# Nanobody variants against a PqqD family chaperone

Target, a PqqD family peptide modification chaperone from Eubacteriales (possibly one domain): MNCIDKNLLLKVADGVRAREEEFGLLIVSKTTPAMSLNMDSKFVWNLIDGINTVGNIIDKVKVEYEADDVEENVYAILNGFMQLKLVHQAE

Starting nanobody, numbered sequentially along the chain: QVQLQESGGGLVQPGGSLRLSCSASGSISSIDSVGWYRQALGKQRELVANISSGGITRYIDSVKGRFTISRDNAKNMVYLQMNSLKPEDTAVYFCNAAIPALGTGAIQYLYWGQGTQVTVSS

Modelled complex:
């Protein structure tokens, strides 16, 4: 399990764009195949705005899903975005 | 890698029908879902319909009741039956496959074929 510093700010990588779809989110870039996110990953993606810290994202997920035990799932989603180079730490 | 090839496009009058076919080959064992996108001239590519490996179908509202997606797993074929066609359905139709990027359905790579033209015109 790869925890992430809750004070960290994240941002979408340059050249990565997202578009709403009826059943998820379409991710496009010049350098990768297009990708789709399921509804849970879409919710987390839409919170990555350079303003929400990782801790803020976790808190908003708790409210939306009415669940307290979401940290591991949020870390898994955020780490997936970083592993695929869709998201990185803000400077 | 997945390879997709569409066929069945053509010119049809309003109210007519067409059946699109898509064959999948290559690394197909990991496909989560297959489906159809379309792109009209001057517009962004949009989802039309898809079908999961478990047989669950989804349609955008504008085609519900007119289009039917189906899958023949033995032949690795996906079909889009398009009935009651309208001029607004005119587009290039792309077969699409979704494959897990990290071994789960949370993030999926999307692959497309080259497209087949559907033109609905009187």

All structures and binding outcomes here are predictions from modelled interfaces, not measurements.

1. Changing isoleucine 107 to tryptophan and leucine 110 to proline, both in CDR3, was predicted to destabilize the complex severely. No reliable pose emerged, and the starting design remained the baseline. Ile107 had packed against target Met35, Leu37, Phe81 and Leu84, where tryptophan may be too bulky. Leu110 had touched target Ala34, Met35 and Ser36 and formed a backbone hydrogen bond with Ala34, which proline, lacking an amide hydrogen, could disrupt.

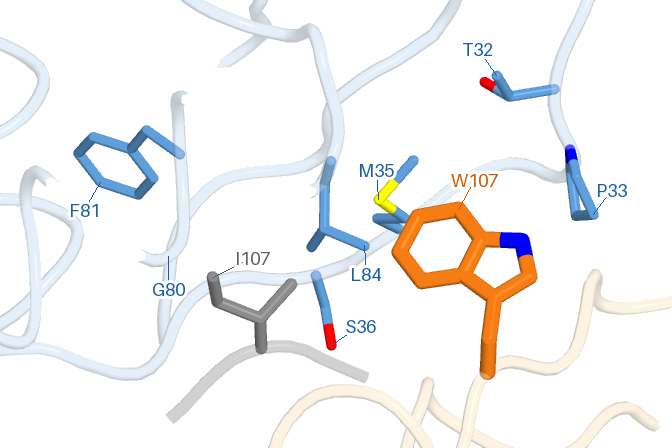
Isoleucine 107 to tryptophan, overlaid on the baseline pose near target Met35, Phe81 and Leu84, with the old side chain gray, the new orange and target residues blue. Throughout, dashed lines are the polar contacts of just the one model drawn; the text counts only contacts that most of the models share.

2. With arginine 58 to leucine in CDR2 and leucine 102 to glutamine in CDR3, the predicted effect was negative. Leu58 still met target Phe23, but framework Leu47 no longer did. Gln102 only grazed target Gly80, Gln83 and Leu84, the helical patch Leu102 had covered. Either loss might have mattered, and the baseline stood.

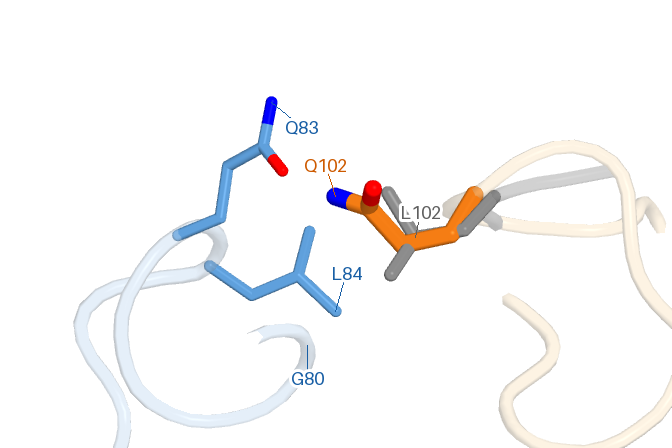
Leucine 102 to glutamine, beside target Gly80, Gln83 and Leu84.

3. The variant with leucine 102 to valine and leucine 110 to valine was expected to be a weaker binder and was dropped. Val102 no longer reached target Gln83. Val110 preserved leucine's contacts, and binder Ala106 gained a backbone hydrogen bond to target Ser41, so the contacts explained the decline poorly.

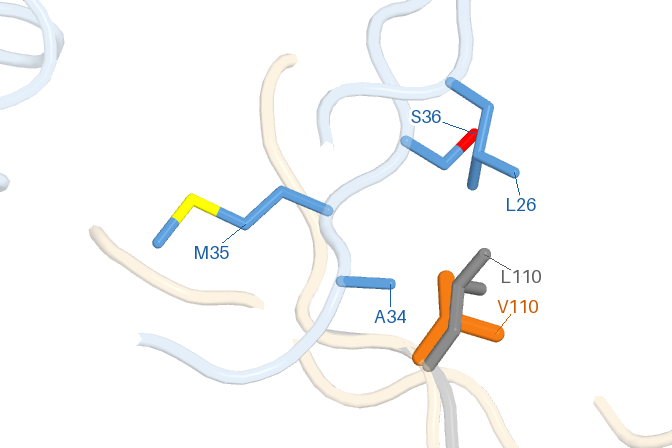
Leucine 110 to valine, with target Ala34, Met35 and Ser36.

4. Changing leucine 102 to methionine and glycine 105 to leucine left predicted binding essentially unchanged, and the baseline stayed. Met102 touched target Gln83 and Leu84 but not Gly80, while Leu105, like glycine, only brushed target Asn38. Binder Ala106 gained the bond to target Ser41, perhaps offsetting small losses that included binder Ile107's contact with target Met35.

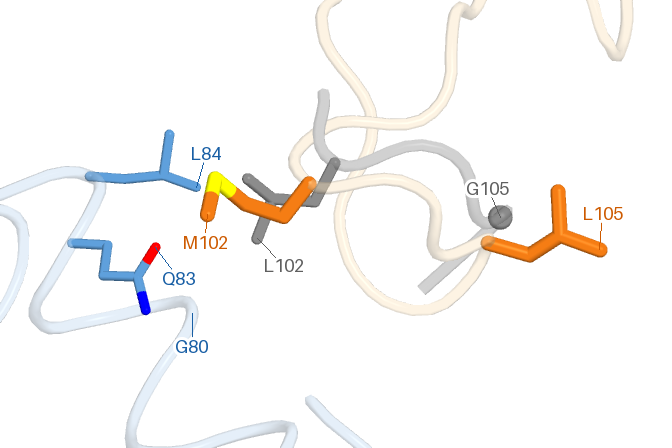
Leucine 102 to methionine and glycine 105 to leucine, with target Gly80, Gln83 and Leu84.

5. Leucine 102 to isoleucine and isoleucine 107 to leucine were together predicted to destabilize the complex and were not kept. Ile102 lost target Gln83, and Leu107 held target Leu37 and Phe81 but lost Met35 and Leu84. Binder Ala101 also left target Leu84, although binder Tyr111 reached target Pro33. Since both replacements preserved size and hydrophobicity, side-chain shape probably mattered.

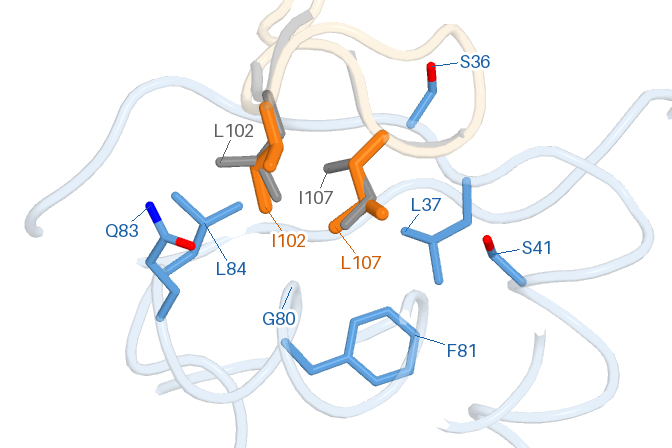
Isoleucine 107 to leucine and leucine 102 to isoleucine, near target Leu37, Phe81 and Leu84.

6. For alanine 106 to threonine with isoleucine 107 to glutamine, the predicted effect was strongly negative. The variant had no dependable pose and was discarded. Ala106 had formed a backbone hydrogen bond with target Asn38, which threonine could in principle retain. Placing polar glutamine in Ile107's hydrophobic site seemed the likelier problem, though it was not tested alone.

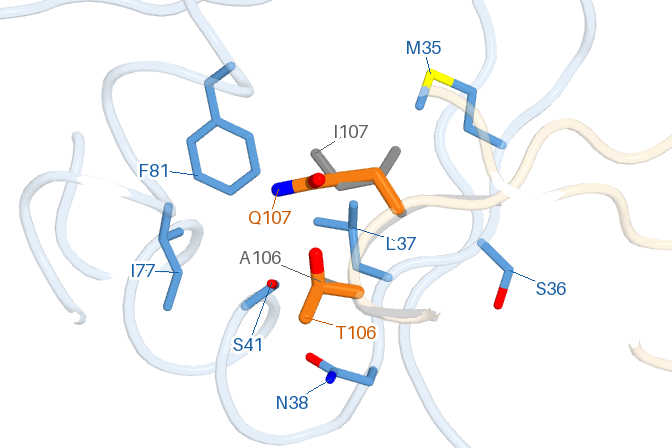
Isoleucine 107 to glutamine and alanine 106 to threonine, near target Leu37, Asn38 and Phe81.

7. Combining glycine 105 to alanine with tyrosine 109 to glycine gave a much weaker expected binder, with no credible pose, so the baseline held. Gly105 had scarcely met the target, whereas Tyr109 had rested against target Pro33 and Met35. Glycine may have both removed that packing and loosened the binder's backbone.

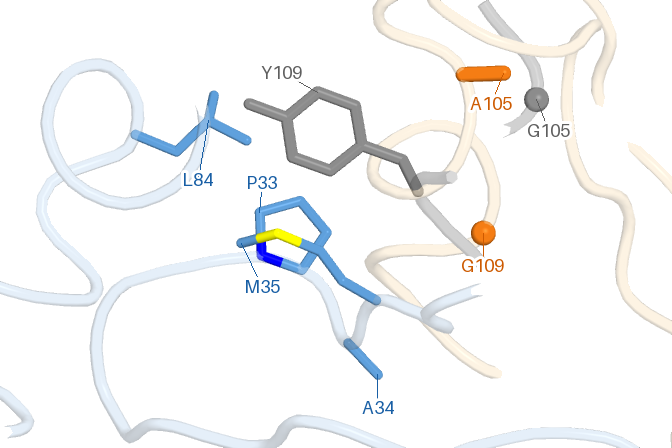
Tyrosine 109 to glycine and glycine 105 to alanine, overlaid on the baseline pose near target Pro33 and Met35.

8. Leucine 102 to asparagine with leucine 110 to glycine was predicted to destabilize the complex greatly and was set aside. No trustworthy pose remained to inspect. Gly110 had no side chain to cover target Ala34 through Ser36, and its flexibility may have undermined the backbone pairing there. Asparagine's share was unclear.

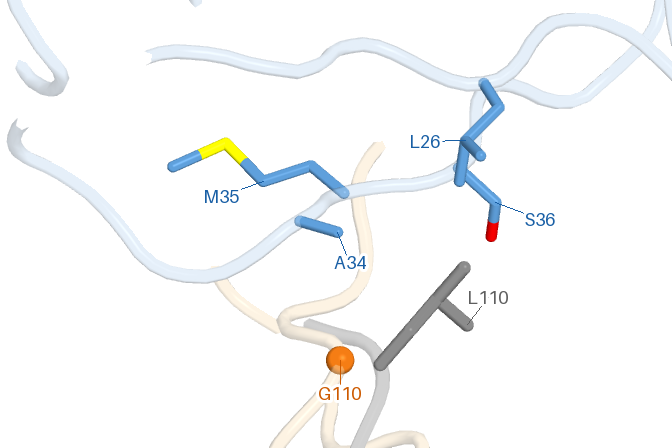
Leucine 110 to glycine, with target Ala34, Met35 and Ser36.

9. When tyrosine 109 to alanine accompanied leucine 110 to glycine, the predicted effect was strongly negative, and the baseline was retained. The model found no convincing arrangement. Truncating both neighbours plausibly removed too much of the surface that had lain along target Pro33 through Ser36.

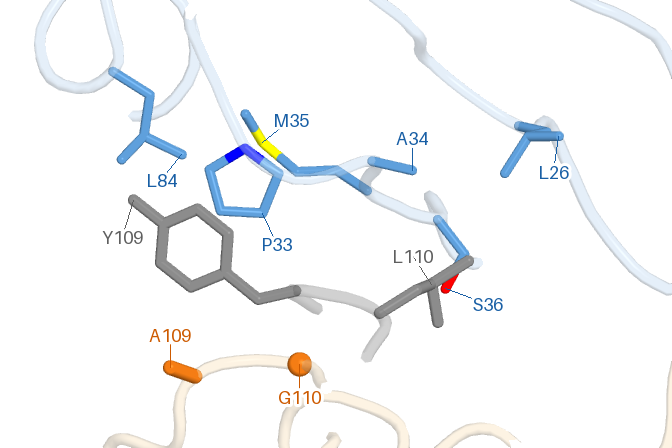
Leucine 110 to glycine and tyrosine 109 to alanine, overlaid on the baseline pose along target Pro33 through Ser36.

10. The variant carrying leucine 102 to threonine and leucine 110 to tyrosine was expected to be a far weaker binder. It lacked a reliable pose and was dropped. A rigid aromatic ring may not have fitted where Leu110 met target Ala34, Met35 and Ser36, although threonine's contribution could not be separated.

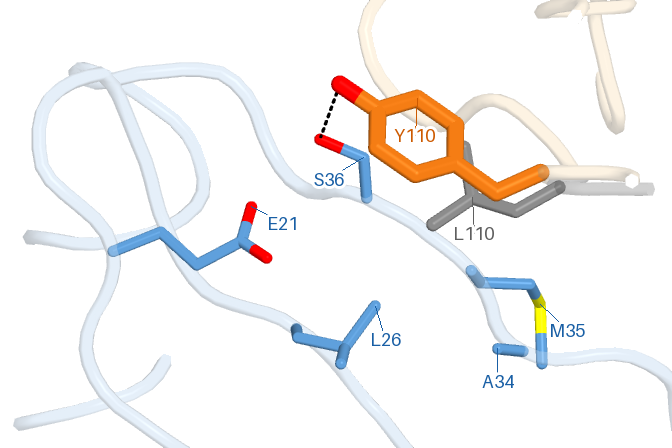
Leucine 110 to tyrosine, near target Glu21, Leu26 and Ser36.

11. Changing leucine 102 to glutamate and tyrosine 109 to leucine was predicted to destabilize the complex sharply, and neither was kept. With the pose uncertain, the cause was too. Glutamate brought charge to the uncharged patch around target Leu84, while branched leucine may have fitted target Pro33 and Met35 less well than tyrosine.

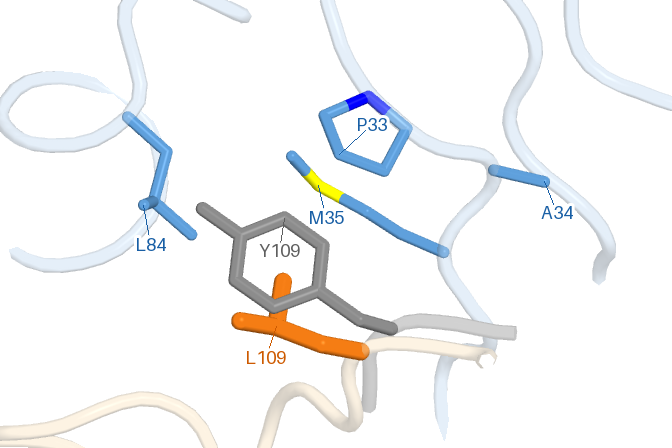
Tyrosine 109 to leucine, beside target Pro33 and Met35.

12. Arginine 58 to serine with leucine 110 to glutamine had a negative predicted effect, leaving the baseline in place. Ser58 lost target Phe23. Gln110 kept the backbone bond to target Ala34 and hydrogen-bonded to Ser36, but packed against Ser36 alone. Framework Tyr37 traded its bond and packing with target Glu21 for contact with Phe23, and framework Gln44 stopped packing against target Arg19. These losses apparently outweighed the gains, which included binder Tyr111 touching target Pro33.

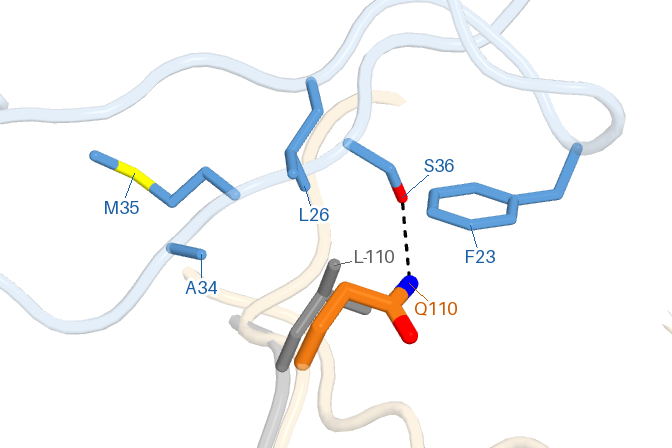
Leucine 110 to glutamine, with target Ala34, Met35 and Ser36.

13. With arginine 58 to tyrosine and leucine 110 to phenylalanine, the variant was expected to be a much weaker binder and was discarded. No dependable pose was found. The resemblance to variant 10 suggested limited room for a ring at binder position 110, though Tyr58 might also have disturbed the contact with target Phe23.

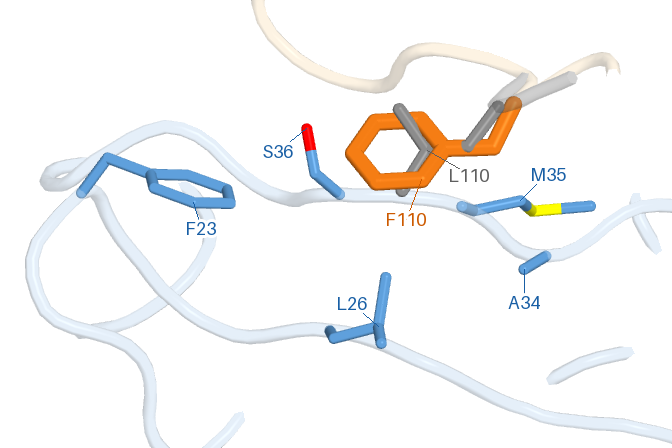
Leucine 110 to phenylalanine, near target Phe23, Leu26 and Ser36.

14. Isoleucine 56 to arginine in CDR2 and alanine 106 to tyrosine were predicted to stabilize the complex, and this variant became the baseline. Neither residue at binder position 56 made steady target contact. Tyr106 kept the backbone bond with target Asn38, added one to Ser41, packed against Ser41 and Ile77, and hydrogen-bonded to Asn73. Binder Gly105 also gained a backbone bond to target Asn38, while binder Ala101 left target Leu84. Tyrosine's combination of a ring and a hydroxyl probably suited this partly polar surface, although it was not tested alone.

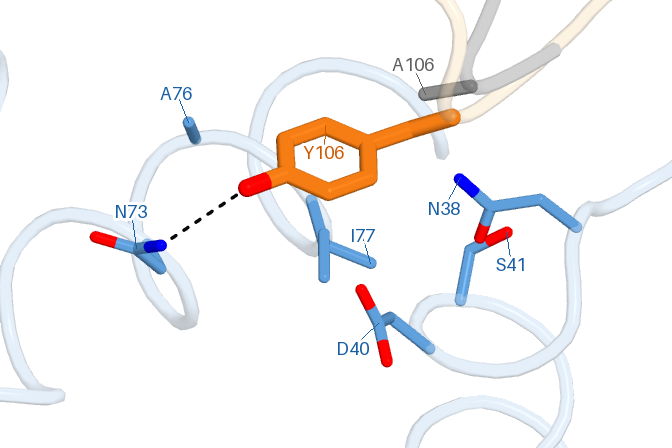
Alanine 106 to tyrosine, among target Asn38, Ser41, Asn73 and Ile77.

15. For leucine 102 to glycine with tyrosine 109 to glutamine, the predicted effect was positive, and both joined the baseline. Gly102 gave up nearly all contact with target Gly80, Gln83 and Leu84, but binder Ala101 regained Leu84. Gln109 packed against target Pro33 and Met35, whereas tyrosine in the preceding baseline had met only Met35. Framework Ile60 reached target Glu22, while binder Gly105 and Gln108 lost hydrogen bonds to target Asn38 and Ser36, respectively. Glycine may have let the loop settle differently. Leucine's packing was evidently dispensable in this combination.

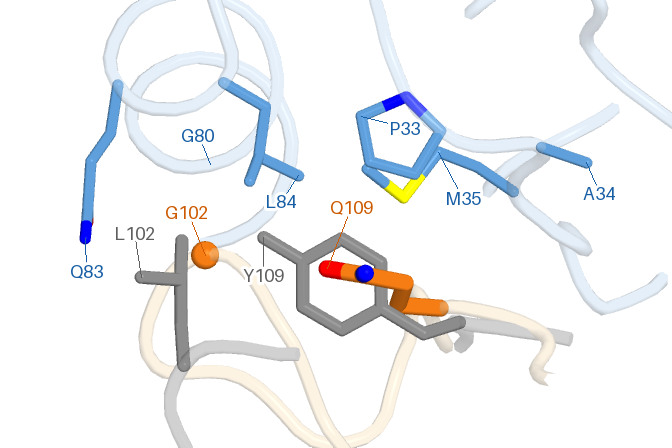
Tyrosine 109 to glutamine and leucine 102 to glycine, with target Pro33, Met35, Gln83 and Leu84.

16. Valine 34 to leucine in CDR1 and glycine 105 to glutamate gave a variant expected to be a stronger binder, and both were carried forward. Like their predecessors, Leu34 made no steady target contact and Glu105 only skimmed target Asn38. Binder Tyr106 lost its backbone bond with Asn38. The contacts did not explain the gain.

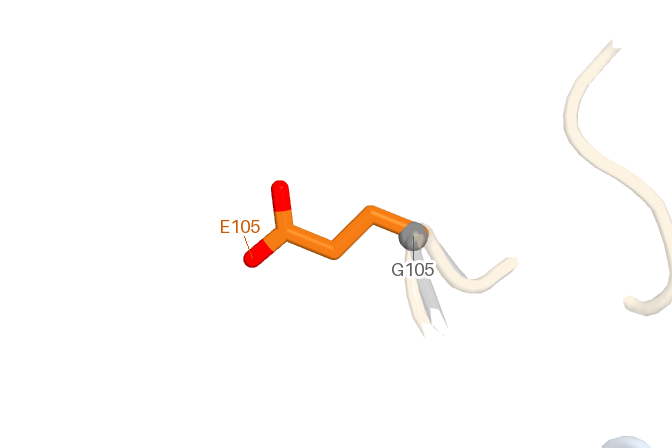
Glycine 105 to glutamate, with no target residue close enough to be drawn.

Variant 16 was the best overall, with a confidently modelled interface and far stronger predicted binding than the starting design. It retained the replacements from variants 14, 15 and 16.

Final nanobody: QVQLQESGGGLVQPGGSLRLSCSASGSISSIDSLGWYRQALGKQRELVANISSGGRTRYIDSVKGRFTISRDNAKNMVYLQMNSLKPEDTAVYFCNAAIPAGGTEYIQQLYWGQGTQVTVSS

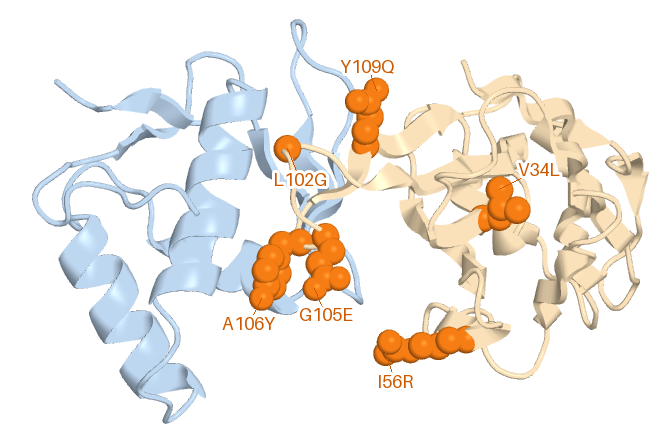
The final complex, with the target pale blue, the binder pale orange and side chains differing from the start as orange spheres.

The predictions favored a binder whose CDR3 paired backbone to backbone with the target, through Gln108 at target Ser36 and Leu110 at target Ala34. Around that pairing, they favored isoleucine at binder position 107 against target Met35, Leu37, Gly80, Phe81 and Leu84, and tyrosine at 106 to pack against target Asp40 and Ile77 and hydrogen-bond to Asn73. Binder position 109 accommodated tyrosine or glutamine over target Pro33 and Met35. Glycine at 102 was favored together with Gln109, so direct packing there appeared optional. Outside CDR3, the favored designs kept binder Tyr37 on target Glu21, Gln44 and Arg45 on target Arg19, and Leu47 and Arg58 on target Phe23.

The predictions argued against replacing binder Ile107, Leu110 or Arg58, particularly with tryptophan or glutamine at 107 and proline, glycine or an aromatic at 110. Variants with glycine, alanine or leucine at 109 also fared poorly. Because every variant carried two replacements, these single-position preferences remain inferences.